# Side-chain swaps in a minibinder against a bacterial DUF4878 protein

A methionine sits at the heart of the binding site on this bacterial DUF4878 domain-containing protein, offering a flexible, oily side chain to two helices of a 92-residue minibinder. All structures and binding effects here are computed predictions, with no experimental measurement behind them.

Target sequence: MAELKEAADRFAKDLMAQNIAGLMLAFTPAGMMKAMAMQGQMAAAGPQPPPTGYEVTVDGEDSALVVLKNSNGEAKISTKWMLDPATSTWKVDDIQVQAEPQG

Starting binder: SSPRDIAELKRLFREAMRLFDEFARKLDREEEEAKRVSEAAETEVREKKMMAEYFKFLFKPKLRQDLESGEYKAAVKDTRQMVEALRIKIAA

Here is the predicted structure of the unmutated complex.
Amino acid sequence: MAELKEAADRFAKDLMAQNIAGLMLAFTPAGMMKAMAMQGQMAAAGPQPPPTGYEVTVDGEDSALVVLKNSNGEAKISTKWMLDPATSTWKVDDIQVQAEPQG
Amino acid sequence: SSPRDIAELKRLFREAMRLFDEFARKLDREEEEAKRVSEAAETEVREKKMMAEYFKFLFKPKLRQDLESGEYKAAVKDTRQMVEALRIKIAA
Repeated sequence: MAELKEAADRFAKDLMAQNIAGLMLAFTPAGMMKAMAMQGQMAAAGPQPPPTGYEVTVDGEDSALVVLKNSNGEAKISTKWMLDPATSTWKVDDIQVQAEPQG
Repeated sequence: SSPRDIAELKRLFREAMRLFDEFARKLDREEEEAKRVSEAAETEVREKKMMAEYFKFLFKPKLRQDLESGEYKAAVKDTRQMVEALRIKIAA
């Protein structure tokens, strides 16, 4: 059984590379609905420079924090996962961008 | 940037578009069946249809961006991966 960290790393890499095919395979339907809402909110904030790096921190048995970095700063993305019994692969079931104080 | 990469990309892109259409038809059939089962089943298929349309909407501009940047090998790789992903979705 693949580790959650490995799945979250692959997801972060797919986000950075804009690997549309990999992202299409990464979600449950519920997770995808949340991802579409999140993307709409991020797109409304305007264009961003391409990401230059990422970090993944697993937080529990089914959760990971994905940090995407670019020249303007960081976006912290909370993800919740489920192990899809049909494929034995981890899928993103919930996703949202964390609000951060601007200081 | 080779002529072979461009020819391969055209072939793969046509296949990806055909598979997006096939996937949409599969989901249309599933939606009609789901209407006979429950509102929850119908909602689930409708969400899959939204997902399929959303990824089709994202894919074309990303491919155009790669081509405009001269990233022909990346475009071929990404389109091949999309064909594979669509076949997985259709078989599921």

That methionine is target M24, part of a mostly helical, hydrophobic surface. Binder helix 2 runs across target I20, M24, P29, M32, M33 and M36, while helix 3 covers the side with A21 and L25. Each trial makes one swap in the baseline, the best design so far, and is compared with it.

## Trial 1: F55→Y

Binder F55, on helix 2, nestles among target I20, L23, M24 and M32, and tyrosine adds a hydroxyl to its ring. The predicted effect is strongly negative. The variant has no reliable bound arrangement to inspect, though a polar group plausibly suits this oily pocket poorly. F55 stays.

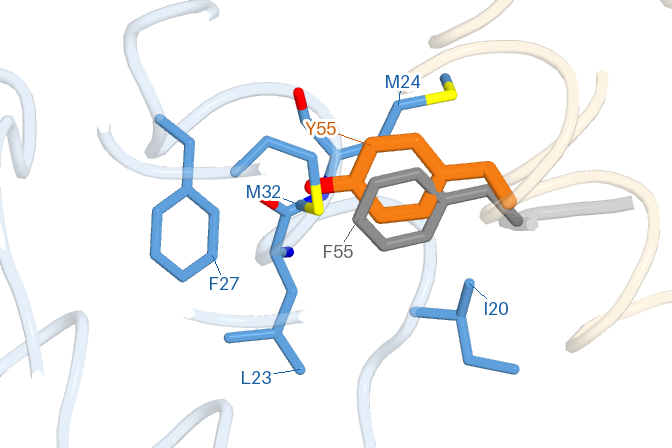
F55→Y beside target I20, L23, M24, F27 and M32, with the old side chain gray, the new one orange and target residues blue. Dashes in these pictures mark polar contacts in a single prediction; a bond that most other predictions lack is treated as absent in the text.

## Trial 2: M50→I

On helix 2, binder M50 lies against target M33 and M36. Isoleucine is predicted to improve binding and enters the baseline. It keeps both partners, and contacts appear elsewhere: binder E47 with target P29, binder M51 with target F27, and binder K62 with target I20. A shorter, less flexible hydrophobe may let the helix settle more snugly.

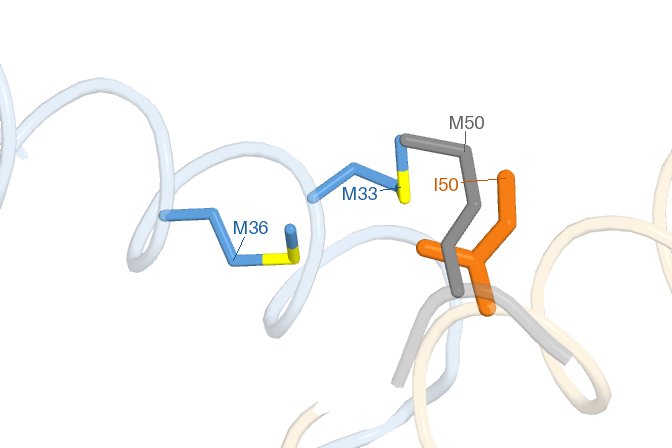
M50→I with target M33 and M36.

## Trial 3: K48→A

Binder K48, on helix 2, touches target P29, and alanine removes its charge and most of its length. Predicted affinity falls sharply, so the baseline keeps K48. The variant cannot be placed on the target with confidence, which leaves the cause unclear.

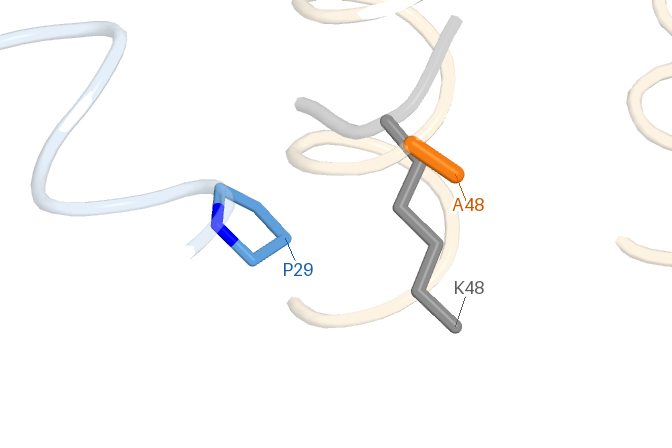
K48→A near target P29, with the variant laid onto the earlier design's pose.

## Trial 4: Y54→I

The ring of binder Y54, on helix 2, spans target M32 and M36. With isoleucine there, the design is predicted to bind much more weakly. I54 reaches only M36, and binder E47 loses target P29. A compact side chain probably cannot bridge the two methionines as a broad ring does. Y54 is retained.

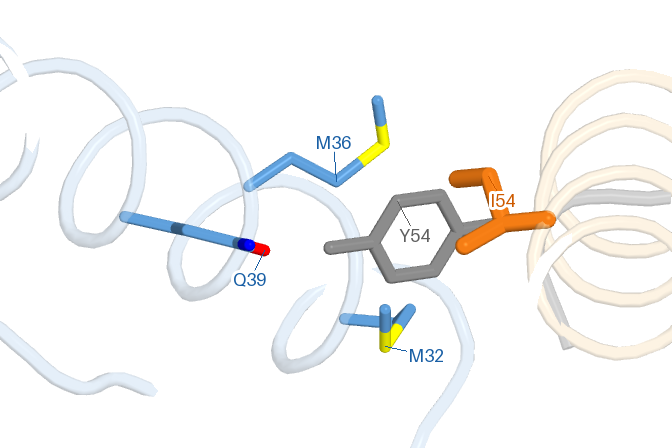
Y54→I with target M32, M36 and Q39.

## Trial 5: P61→K

Binder P61 lies in helix 2 and makes no lasting contact with the target. Predicted affinity rises with lysine, and K61 is carried forward. It has no consistent target partner either, so contacts do not explain the gain. Proline lacks the backbone NH needed for helical hydrogen bonding, and replacing it may steady the helix that carries much of the interface.

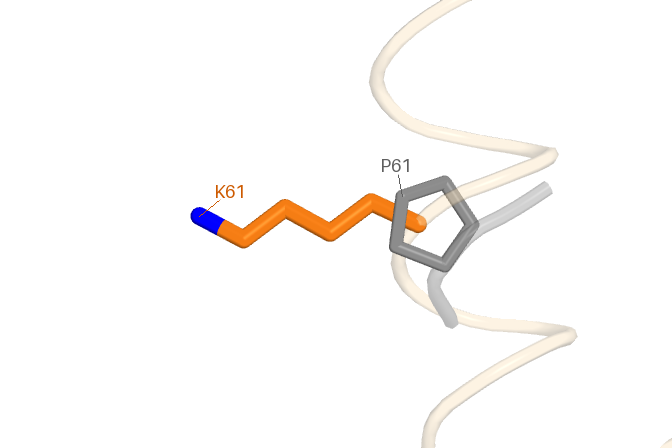
P61→K, with no target residue close enough to be drawn.

## Trial 6: K48→A

Binder K48 still rests against target P29, and the alanine swap now goes into the baseline containing K61. The predicted effect is positive, and A48 is adopted. Its methyl group is enough to touch P29, while binder K89 loses target M24. Only position 61 distinguishes this variant from that of trial 3, so the reversal may reflect a change in helix 2, or uncertainty in the earlier prediction.

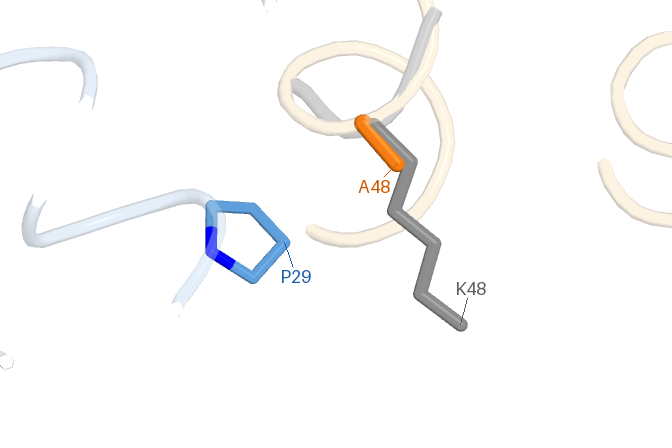
K48→A beside target P29.

## Trial 7: E47→M

Binder E47, on helix 2, meets target P29 and M33, and methionine makes the position nonpolar. The swap is predicted to impair binding severely. M47 keeps only M33, and binder A48, I50 and M51 lose target P29, M33 and F27, respectively. Despite a new hydrogen bond from binder Y54 to target Q39, this stretch of helix seems less well seated. E47 stays.

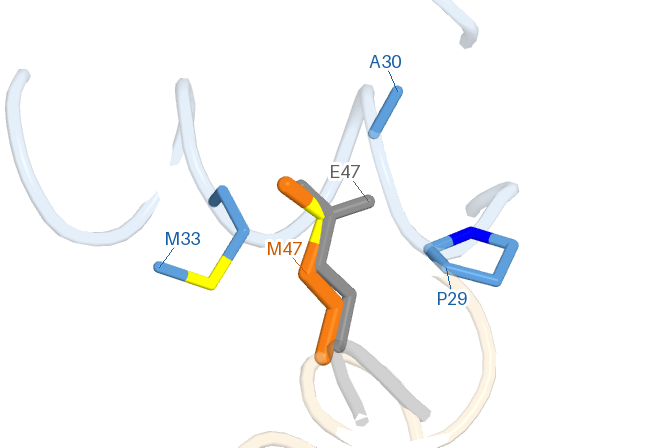
E47→M with target P29, A30 and M33.

## Trial 8: E47→Q

Glutamine preserves the shape of binder E47, next to target P29 and M33, but removes its charge. Predicted affinity is essentially unchanged, and the baseline stands. Q47 holds both contacts. Alongside the methionine result, this suggests that a polar side chain of this shape matters more than the negative charge.

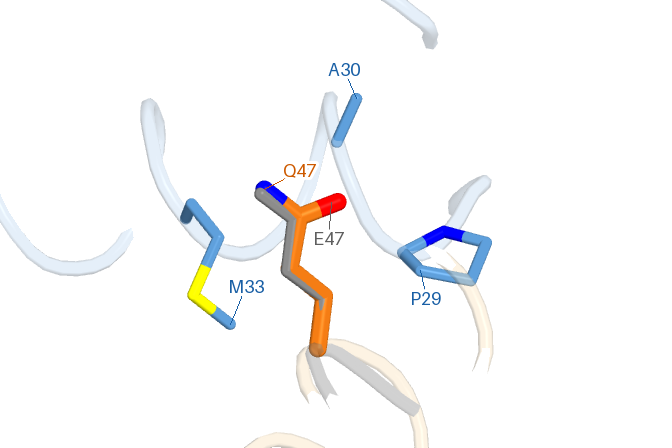
E47→Q with target P29, A30 and M33.

## Trial 9: M51→W

Binder M51 reaches from helix 2 to target F27 and M32. Tryptophan has a large negative predicted effect, so M51 remains. W51 retains M32 and picks up target M24 and P29, but gives up F27, and binder E47 parts from P29. The rigid ring may crowd a space that methionine can bend to fit.

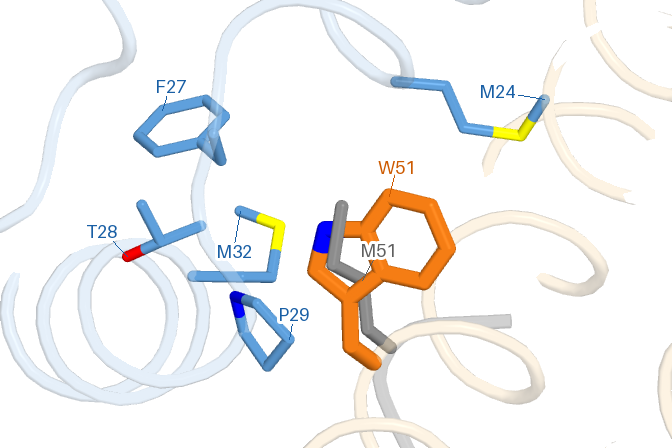
M51→W among target M24, F27, T28, P29 and M32.

## Trial 10: F55→Y

Tyrosine again replaces binder F55 amid target I20, L23, M24 and M32, now in a binder carrying I50, K61 and A48. The variant is predicted to bind far more weakly and is set aside. Y55 keeps those neighbors and hydrogen-bonds to the backbone of L23 and M24. Binder K89 regains target M24, while binder K62 loses target I20. The new bonds may not repay the cost of stripping water from the hydroxyl.

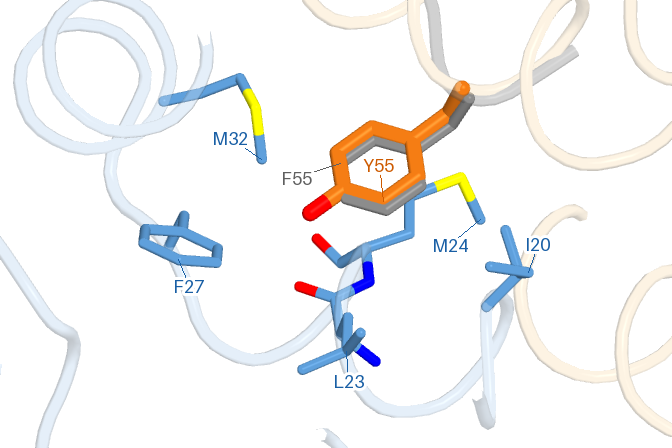
F55→Y among target I20, L23, M24, F27 and M32.

## Trial 11: F55→L

Leucine puts a smaller hydrophobe where binder F55 contacts target I20, L23, M24 and M32. The predicted effect is neutral, and F55 stays. L55 misses L23 and binder K62 loses target I20, but binder F20 and M51 now reach target M24, and binder F59 reaches target I20. Neighbors appear to compensate, so an aromatic ring may be dispensable here.

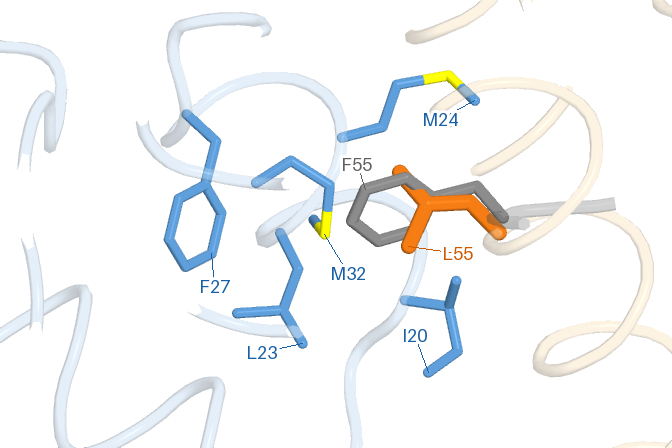
F55→L among target I20, L23, M24, F27 and M32.

## Trial 12: D21→R

Binder D21, on helix 1, has no persistent target partner, and arginine reverses its charge. Predicted binding is about the same, leaving D21 in place. R21 also fails to engage the target, and binder K62 loses target I20. This position is probably too remote for its charge to matter much.

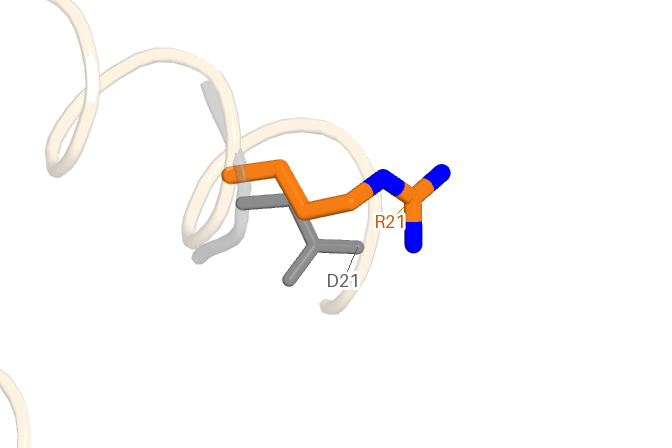
D21→R, with no target residue near enough to show.

## Trial 13: A85→W

On helix 3, binder A85 sits against target A21 and L25. Predicted affinity falls steeply with tryptophan, and A85 is kept. No dependable model of the complex emerges, but an alanine already touching the target probably leaves little room for a double ring.

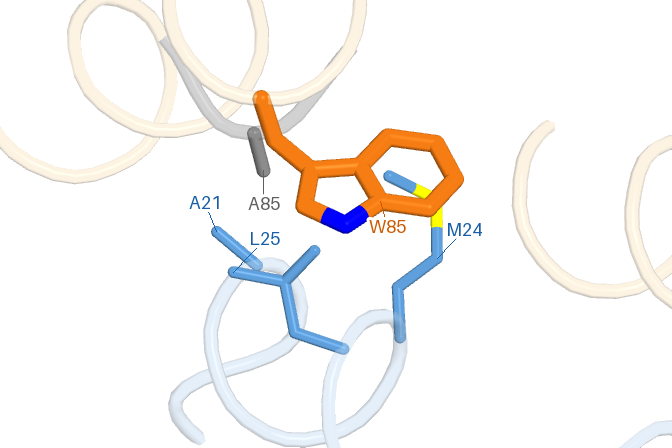
A85→W near target A21, M24 and L25, with the variant overlaid on the earlier design's pose.

## Trial 14: Q81→K

Binder Q81, on helix 3, only grazes target N19 and A21. Lysine makes no appreciable difference to predicted binding and is not adopted. K81 brushes the same residues just as lightly, suggesting a rim position where either polar tip can remain in water.

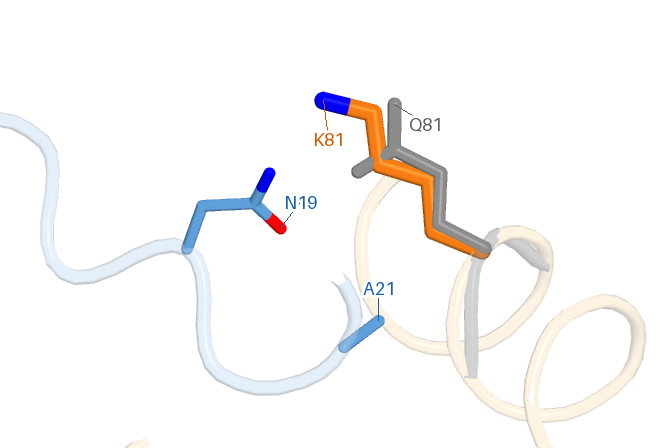
Q81→K with target N19 and A21.

## Trial 15: I88→M

Binder I88 leans from helix 3 onto target L25. With methionine, predicted affinity holds roughly level, and the baseline keeps I88. M88 makes the same contact, so either hydrophobic shape seems able to cover this leucine.

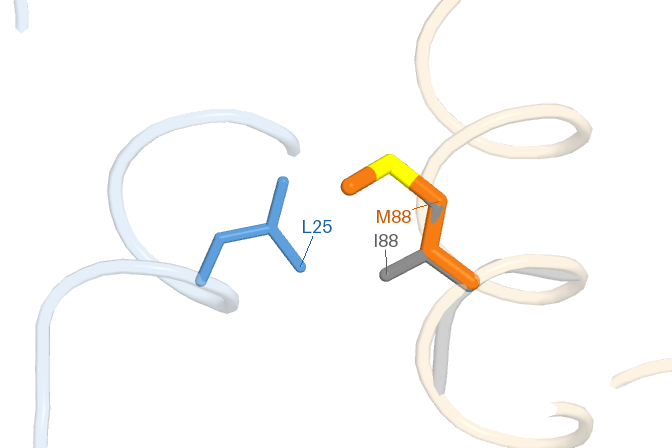
I88→M beside target L25.

## Trial 16: F55→W

Tryptophan enlarges the ring that binder F55 presents to target I20, L23, M24 and M32. The swap is predicted to impair binding and is dropped. W55 adds target F27, binder M51 gains target P29 and M33, and binder K89 gains target M24. However, binder E47 and A48 both leave P29, and binder I50 leaves M33. The extra bulk may fit only by shifting helix 2.

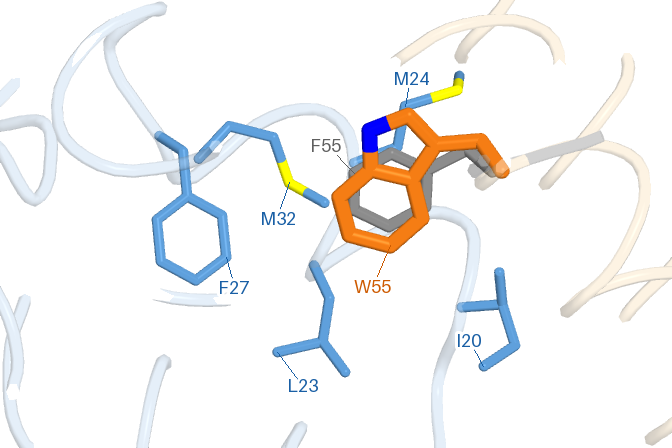
F55→W among target I20, L23, M24, F27 and M32.

## Trial 17: I50→W

Binder I50 contacts target M33 and M36, and tryptophan offers them a broader surface. The design is predicted to bind more weakly, so I50 stays. W50 touches only M33, and binder K62 loses target I20. Hydrophobicity alone seems insufficient without a shape that meets both methionines.

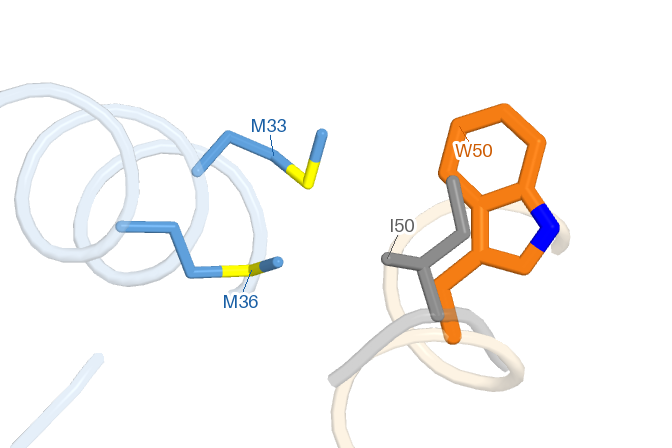
I50→W with target M33 and M36.

## Trial 18: I50→K

Lysine brings a long, charged side chain to where binder I50 meets target M33 and M36. The predicted effect is strongly negative, and I50 is retained. K50 merely skims M36. Binder E47, M51 and Y54 lose target P29, F27 and M32, respectively, although Y54 gains a hydrogen bond to target Q39. The charge probably favors water over the methionines, loosening the packing nearby.

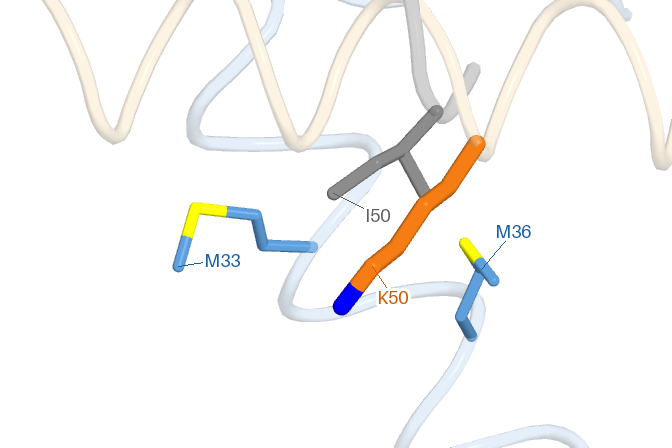
I50→K with target M33 and M36.

## The design with K48→A/M50→I/P61→K

The best design overall is the baseline reached in trial 6, carrying K48→A/M50→I/P61→K. It is predicted to bind much more tightly than the start, and its interface is modelled with confidence.

Final binder: SSPRDIAELKRLFREAMRLFDEFARKLDREEEEAKRVSEAAETEVREAKIMAEYFKFLFKKKLRQDLESGEYKAAVKDTRQMVEALRIKIAA

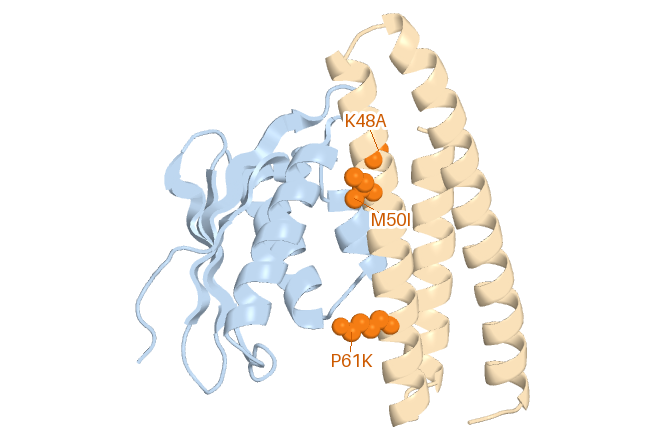
The whole final complex, with the target pale blue, the binder pale orange and the side chains changed by K48→A/M50→I/P61→K as orange spheres.

## What this target wants from a binder

The predictions favor closely fitted hydrophobic side chains along binder helix 2. Position 55 takes phenylalanine or leucine against target I20, M24 and M32. Position 50 does best with isoleucine against target M33 and M36, position 51 with flexible methionine against target F27 and M32, and position 54 with tyrosine's broad ring across target M32 and M36. On binder helix 3, position 85 favors alanine over tryptophan, and position 88 accepts isoleucine or methionine against target L25. Binder L58, K62, M82, L86 and K89 also line the interface, but their preferences are untested.

Near target P29, the predictions favor glutamate or glutamine at binder position 47, and alanine at 48 only once K61 is present. They also prefer lysine to proline at 61, although neither engages the target. The swaps to avoid, by these predictions, are tryptophan at binder positions 50, 51, 55 or 85, a hydroxyl on the ring at 55, lysine at 50, isoleucine at 54 and methionine at 47. An added contact or hydrogen bond does not by itself raise predicted affinity, so each swap is best judged together with what happens to its neighbors.